# A nanobody against a Gordonia DUF3263 protein

A phenylalanine on a loop between helices was the most distinctive residue of this site on the DUF3263 domain-containing protein from Gordonia. The binder was a 126-residue nanobody. All structures and binding effects here were predicted by a model, and none is an experimental finding.

Target sequence: MARSATVGHADELIRFARAWAPFGGPGDEVFVTFGVGQAEFYQRVMSALATNSGGLPVCEAADLQRHCRRQLALLRAGARPSR

Starting nanobody: QVQLQESGGGLVQAGGSLRLSCAASGGTSSLKAMAWFRQAPGKAREFAAGIHLELGVTDYEDSVKGRFTISRDNAKNTMYLQMNSLKPEDTAVYYCAAIKSLFVPSRNSLSGWDYWGKGTQVTVSS

Predicted structure:
Amino acid sequence: MARSATVGHADELIRFARAWAPFGGPGDEVFVTFGVGQAEFYQRVMSALATNSGGLPVCEAADLQRHCRRQLALLRAGARPSR
Amino acid sequence: QVQLQESGGGLVQAGGSLRLSCAASGGTSSLKAMAWFRQAPGKAREFAAGIHLELGVTDYEDSVKGRFTISRDNAKNTMYLQMNSLKPEDTAVYYCAAIKSLFVPSRNSLSGWDYWGKGTQVTVSS
Repeated sequence: MARSATVGHADELIRFARAWAPFGGPGDEVFVTFGVGQAEFYQRVMSALATNSGGLPVCEAADLQRHCRRQLALLRAGARPSR
Repeated sequence: QVQLQESGGGLVQAGGSLRLSCAASGGTSSLKAMAWFRQAPGKAREFAAGIHLELGVTDYEDSVKGRFTISRDNAKNTMYLQMNSLKPEDTAVYYCAAIKSLFVPSRNSLSGWDYWGKGTQVTVSS
């Protein structure tokens, strides 16, 4: 039961990241939706992808992982992605 | 090659409405998202509204939220921008853009958008 809920949440994180990726990421919508900051969000998405790709093709999962790493690097360098 | 063609621009009085269309043709199955950008005289081209073609998420620049609505038809390959309550500040050339990849560093990063239309002029008179 708890593991199923965790998997469902992992799928929700991945879907949200995919939906916003073409627009440079969700920005402040992350806090509205998940109650966390952008850096924590991308870390959670990468963890979810490492354990479960949410049914994504291998290439799409790899691209999304790369997107998350790029966004994290930008956030840590103080280069804030804008929406 | 994907080709984008805008239509629906024109002259309208403040408070009026226009509906822009962007027809996409060519290898459109690879497209992930489409967007409208605009460029006012003497200003940089900026994001106005975007739509994810599979997942349906829409995104809007703050100055157009509540006034502009982006959509696509059931036949797909055509994107629309319904512009209501138009203001003189909305005067610009509006460009249709499309992207194949999953990400853009920021939505105003023009280099991340793979395909562009020629633009259509929207002029809002006071």

Numbering is sequential along each chain, without an antibody scheme. At the start, the nanobody's Ala33, Phe47, Asp59, Arg107 and Trp113 surrounded that phenylalanine, Phe23. CDR2 lay against target residues Arg18 to Trp20, while CDR3 reached the helix bearing His67 and Arg70. Each step made swaps in the parent, the best nanobody so far.

## 1. Met34→Leu/Ile51→Gln/Leu55→Glu

These swaps ranked about level with the parent and were not kept. In CDR2, Leu55 had rested on the target's Arg18 and Ala19. Glutamate formed salt bridges with Arg15 and Arg18, but the binder's Arg107 lost a hydrogen bond. Positions 34 and 51 had only grazed the target.

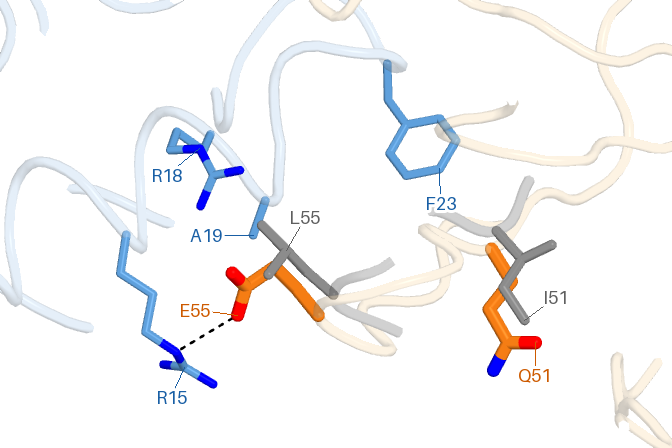
Leu55→Glu and Ile51→Gln, with old side chains gray, new ones orange, and the target's Arg15, Arg18, Ala19 and Phe23 blue. The close-ups each come from a single predicted structure, whose polar contacts are dashed; the description keeps to bonds found in a majority of the models.

## 2. His52→Val/Phe103→Asn

The variant was inferior by the score, and no reliable complex was predicted. His52 in CDR2 had lain against the target's Ala19 and Pro22, and Phe103 in CDR3 against its His67 and Arg70. Losing either ring could have been responsible.

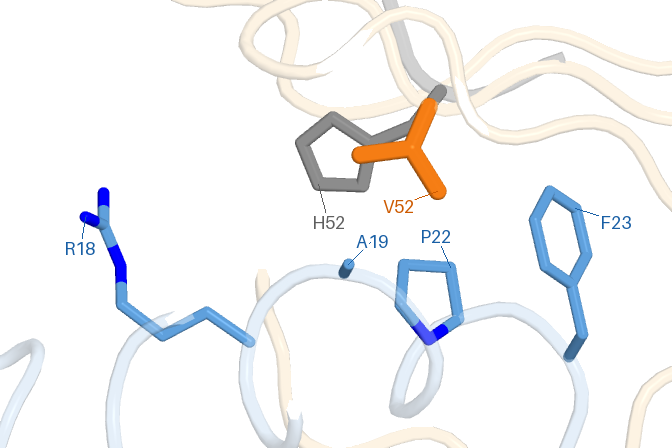
His52→Val beside target residues Arg18, Ala19, Pro22 and Phe23.

## 3. Met34→Ser/Leu55→Tyr

The ranking hardly moved, so the parent stayed. Tyr55 kept leucine's contacts, reached the target's Arg15 and hydrogen-bonded to Arg18. The binder's Glu54, however, lost its salt bridge to that same arginine, suggesting an even trade. Ser34 made no lasting contact.

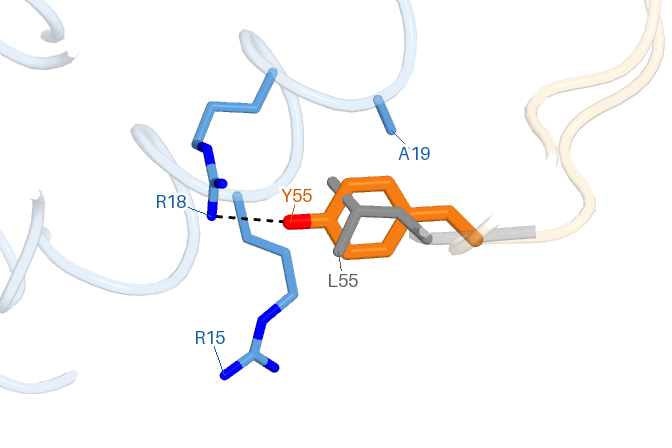
Leu55→Tyr with the target's Arg15, Arg18 and Ala19.

## 4. Leu55→Lys/Val57→Ala

This pair ranked far lower, with no dependable placement on the target. Lysine would have brought positive charge toward the target's Arg15 and Arg18, perhaps a poorer match than leucine, glutamate or tyrosine. Alanine also trimmed the side chain covering Ala19 and Trp20.

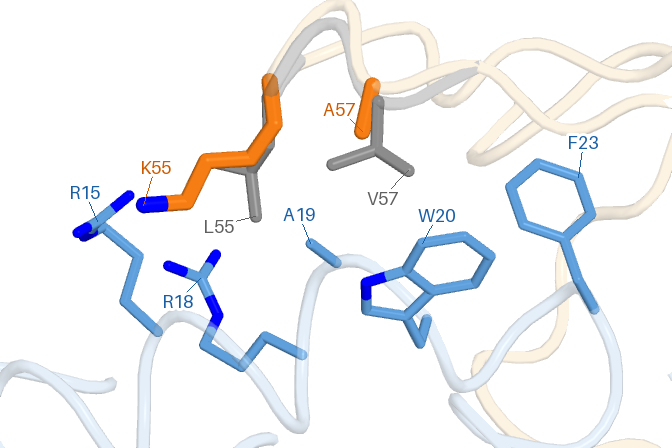
Leu55→Lys and Val57→Ala, laid onto the parent's pose, near the target's Arg15, Arg18, Ala19 and Trp20.

## 5. Leu102→Ser/Pro105→Asp

These CDR3 swaps were superior by the score and became the parent. Pro105 had only brushed the target. Aspartate formed a salt bridge with the target's Arg70, lay against Leu74, and hydrogen-bonded through its backbone to Gln71 and Arg80. Unlike proline, it had both a charge and a backbone NH to offer. Ser102 gave up leucine's packing on the target's Glu60. The new bonds plausibly explained the gain, though neither swap was tested alone.

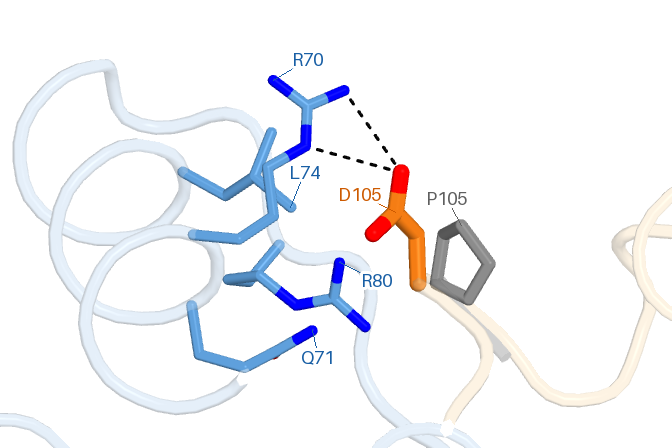
Pro105→Asp among the target's Arg70, Gln71, Leu74 and Arg80.

## 6. Phe103→Thr/Trp113→Met

The design ranked far below the new parent, and its pose was uncertain. Phe103 had by now settled against the target's Ala21, Asp63 and His67, while Trp113 bordered Phe23. Removing both aromatic rings probably stripped too much packing surface.

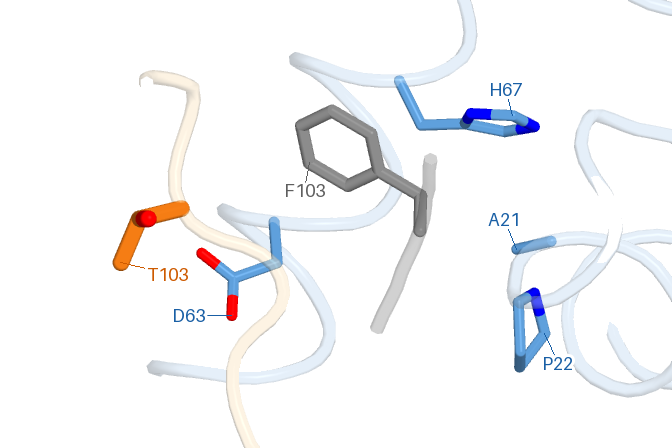
Phe103→Thr, laid onto the parent's pose, with the target's Ala21, Pro22, Asp63 and His67.

## 7. His52→Tyr/Phe103→Leu

By the score this was greatly inferior, again without a trustworthy complex. Tyrosine may have been too long for the space by the target's Ala19 and Pro22. Leucine remained hydrophobic but offered no flat face to the target's His67.

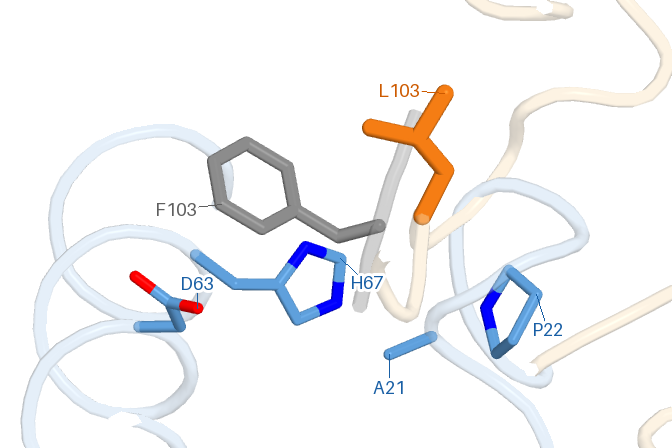
Phe103→Leu, laid onto the parent's pose, by the target's Ala21, Pro22, Asp63 and His67.

## 8. Ile51→Phe/Val57→Ile

A much lower ranking followed, and the binder could not be placed with confidence. Ile51 had scarcely met the target's Phe23, while Val57 had covered Ala19 and Trp20. Added bulk may have distorted CDR2, but the contacts did not settle this.

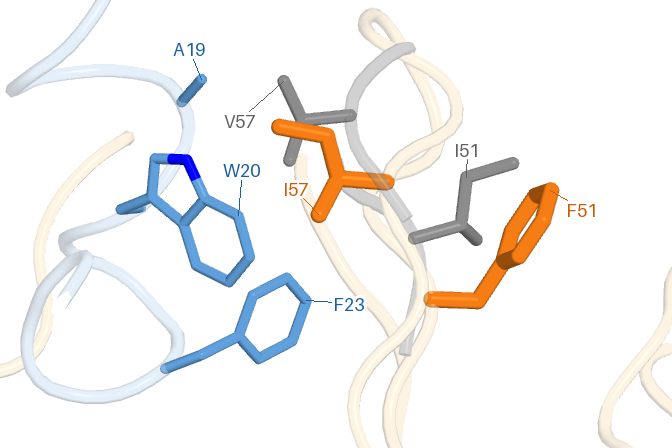
Val57→Ile and Ile51→Phe near the target's Ala19, Trp20 and Phe23.

## 9. Asp59→Leu/Ser102→Tyr

This variant ranked lower. In CDR2, Leu59 still touched the target's Trp20 and Phe23 but could not keep aspartate's salt bridge with Arg83. Tyr102 reached the target's Asp63, while its neighbours lost ground: Phe103 left target His67, and Val104 lost its backbone bond to target Ala21.

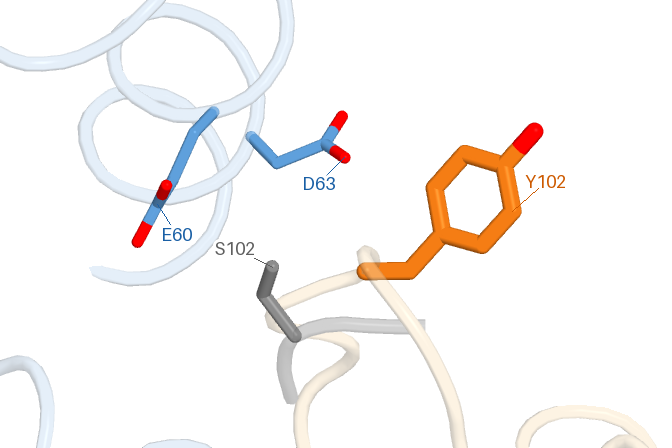
Ser102→Tyr with the target's Glu60 and Asp63.

## 10. Ser102→Asn/Asp105→Glu

The parent remained superior by the score. Glu105 kept its packing but lost the salt bridge to the target's Arg70 and the bond to Arg80. Asn102 lacked even serine's faint contacts.

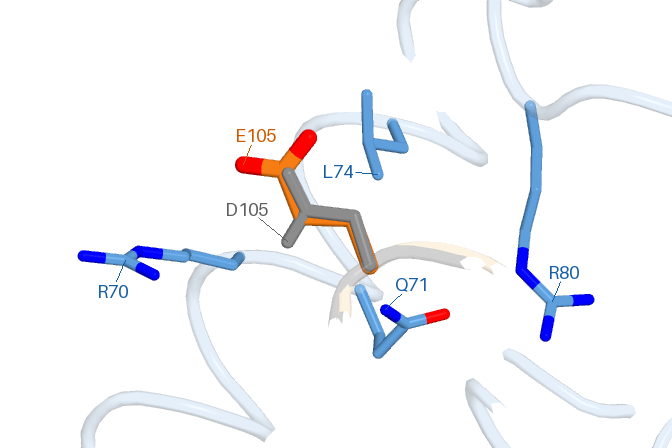
Asp105→Glu beside the target's Arg70, Gln71, Leu74 and Arg80.

## 11. Val57→Ser/Asp105→Glu

Here the ranking was essentially unchanged, and neither swap was kept. Ser57 exchanged packing on the target's Trp20 for a hydrogen bond to the Ala19 backbone. This time Glu105 kept the salt bridge and both backbone bonds but lost its packing, so glutamate's fit apparently depended on the accompanying swap.

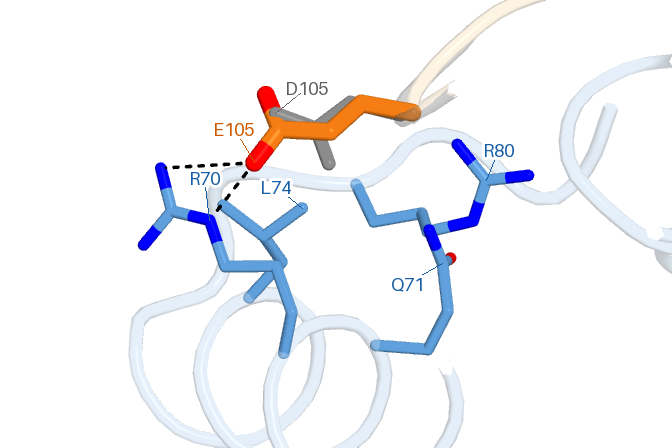
Asp105→Glu in this variant, with the target's Arg70, Gln71, Leu74 and Arg80.

## 12. Asp59→Phe/Ser102→Ala

The pair was far inferior by the score. Phe59 added contact with the target's Ala19 but forfeited the Arg83 salt bridge, and the binder's Val57 lost touch with target Trp20. Ala102 remained peripheral. As in step 9, a hydrophobic residue seemed a poor substitute for the acid.

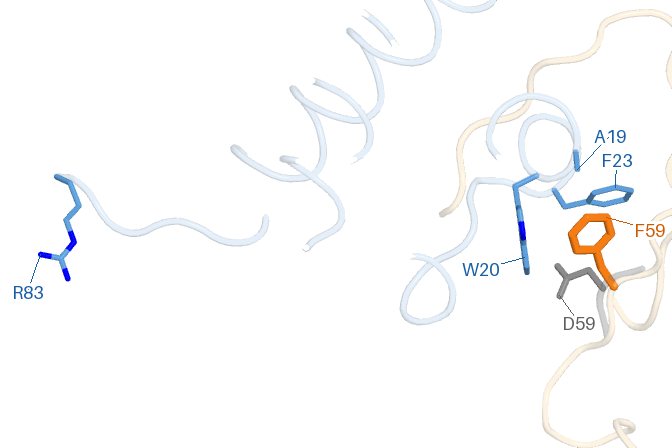
Asp59→Phe among the target's Ala19, Trp20, Phe23 and Arg83.

## 13. Asp59→Leu/Val104→Leu/Asp105→Tyr

Together these ranked far lower and yielded no credible pose. The acids that had paired with the target's Arg83 and Arg70 were both gone. Leu104 also added bulk where valine had fitted against the target's Ala21 and Phe23.

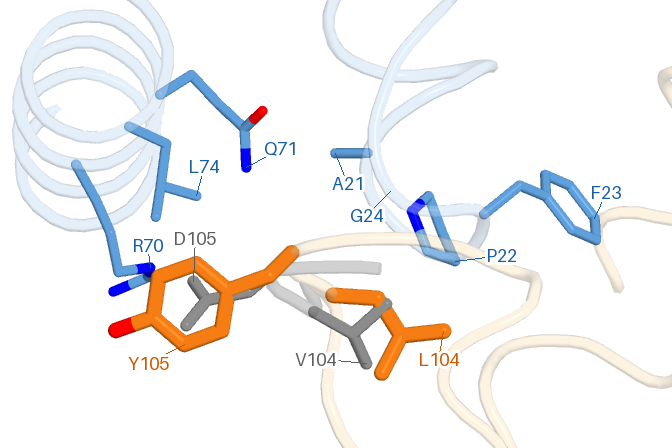
Asp105→Tyr and Val104→Leu near the target's Ala21, Phe23, Arg70, Gln71 and Leu74.

## 14. Gly50→Asp/Asp105→Gln/Ser106→Phe

The parent ranked far higher than this variant, whose placement was unreliable. Glutamine removed the charge facing the target's Arg70. Gly50 and Ser106 had both skirted the target's Phe23, where larger side chains may have lacked room.

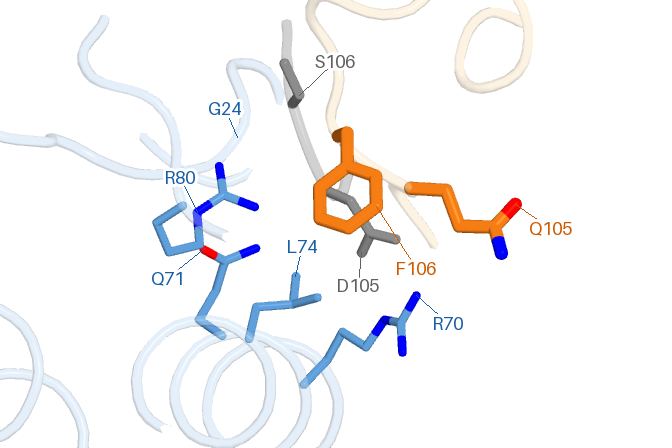
Asp105→Gln and Ser106→Phe, laid onto the parent's pose, by the target's Gly24, Arg70, Gln71, Leu74 and Arg80.

## 15. Gly50→Ala/Ser102→Arg/Phe103→Tyr

This combination also ranked much lower, with no convincing complex. Ala50 added a methyl near the target's Phe23, Arg102 a long charged chain near Glu60, and Tyr103 a hydroxyl near Asp63 and His67. Crowding was possible, but no single swap could be blamed.

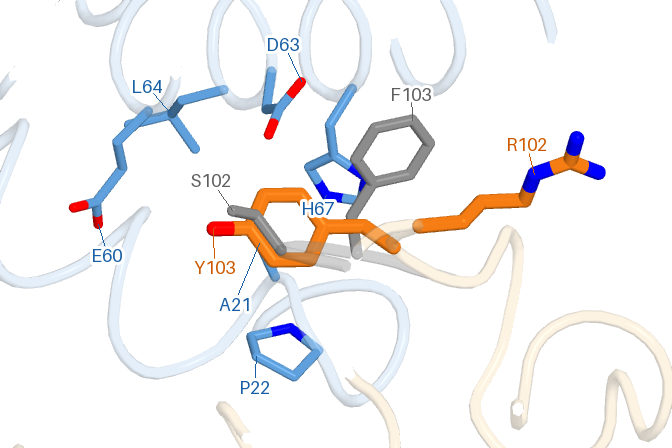
Phe103→Tyr and Ser102→Arg near the target's Ala21, Glu60, Asp63 and His67.

## 16. Val57→Ser/Ser109→Asp

The variant ranked higher and replaced the parent. Ser57 again hydrogen-bonded to the backbone of the target's Ala19. Position 109 in CDR3 had no stable contact before or after, and the binder's Asp105 lost its bond to target Arg80. Since Ser57 had also appeared in the level step 11, the contacts left the gain largely unexplained.

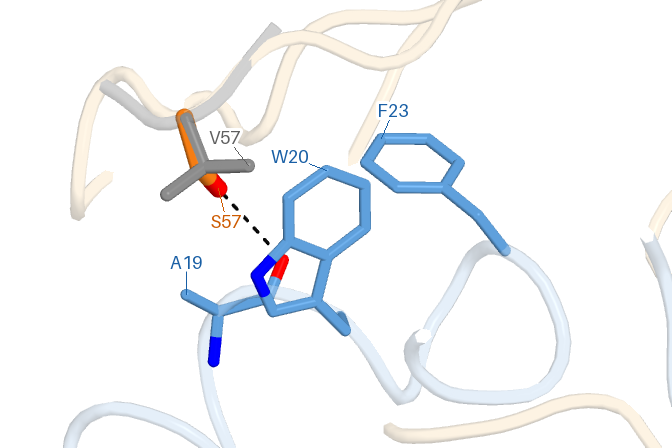
Val57→Ser against the target's Ala19, Trp20 and Phe23.

## 17. His52→Asn/Ser57→Val/Ile99→Lys

Superior by the score, this design became the parent. His52 had been bonded to the backbone of the target's Arg18; asparagine bonded to that of Ala19 instead and met Phe23. Restored Val57 gave up serine's bond and covered the target's Trp20 again. In CDR3, Lys99 hydrogen-bonded to the backbone of target Pro22, which isoleucine had only grazed. The framework's Lys65 also gained a salt bridge with target Glu29. The swaps seemed to combine backbone recognition with packing, though their shares were unknown.

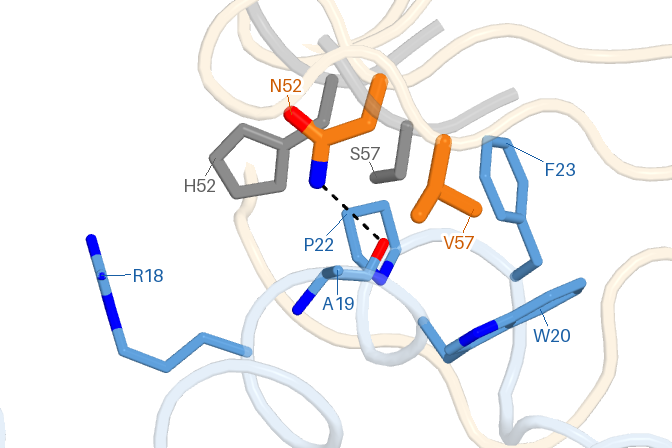
His52→Asn and Ser57→Val with the target's Arg18, Ala19, Trp20, Pro22 and Phe23.

## 18. Phe103→Met/Asp105→Trp/Ser106→Lys

These swaps ranked far lower and were discarded. Met103 kept the target's Asp63 and His67 but lost Ala21 and Leu64. Trp105 still lay on the target's Arg70 and Leu74, without the salt bridge or the Arg80 bond. Lys106 merely brushed target Ser82, and the binder's Arg107 lost its backbone bond to Phe23.

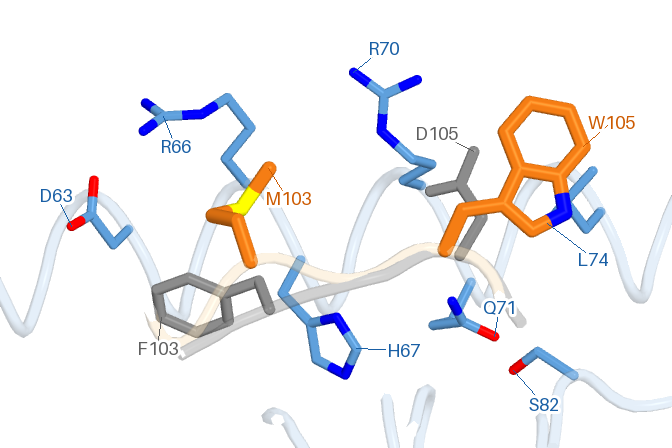
Asp105→Trp and Phe103→Met near the target's Asp63, His67, Arg70, Gln71 and Leu74.

## The resulting design

The step 17 design was best overall and ranked far above the start, with a confidently predicted interface. It carried His52→Asn/Ile99→Lys/Leu102→Ser/Pro105→Asp/Ser109→Asp.

Final nanobody: QVQLQESGGGLVQAGGSLRLSCAASGGTSSLKAMAWFRQAPGKAREFAAGINLELGVTDYEDSVKGRFTISRDNAKNTMYLQMNSLKPEDTAVYYCAAKKSSFVDSRNDLSGWDYWGKGTQVTVSS

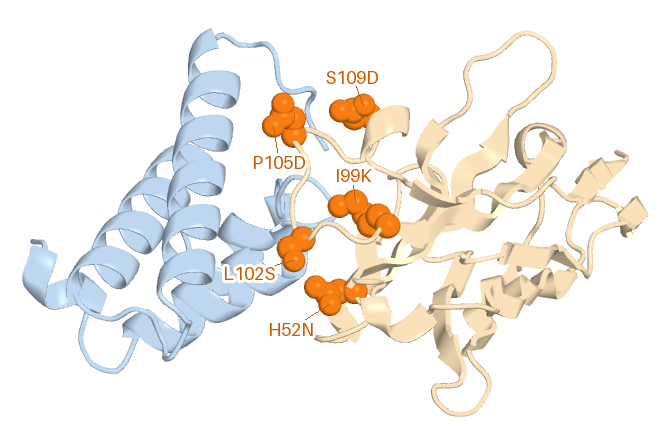
The final complex, with the target pale blue, the binder pale orange and side chains that differ from the start as orange spheres.

## What the target wanted

The predictions favored enclosing the target's Phe23 with the binder's Ala33, Phe47, Asn52, Asp59, Val104, Arg107 and Trp113. Binder Asn52, Lys99, Val104 and Arg107 hydrogen-bonded to the target backbone from Ala19 to Phe23. Binder position 57 suited a compact valine or serine, and 103 suited phenylalanine, set against the target's Ala21, Asp63, Leu64 and His67.

Around this core, the predictions favored acids facing the target's arginines: Glu54 at Arg18, Asp59 at Arg83 and Asp105 at Arg70. Binder position 55 tolerated leucine, glutamate or tyrosine, while 102 did best as serine.

Because swaps always came in groups, the cautions applied to combinations. The predictions disfavored every variant that replaced the binder's Phe103, removed the acid at 59 or 105, enlarged Gly50 or Ser106, or put lysine at 55.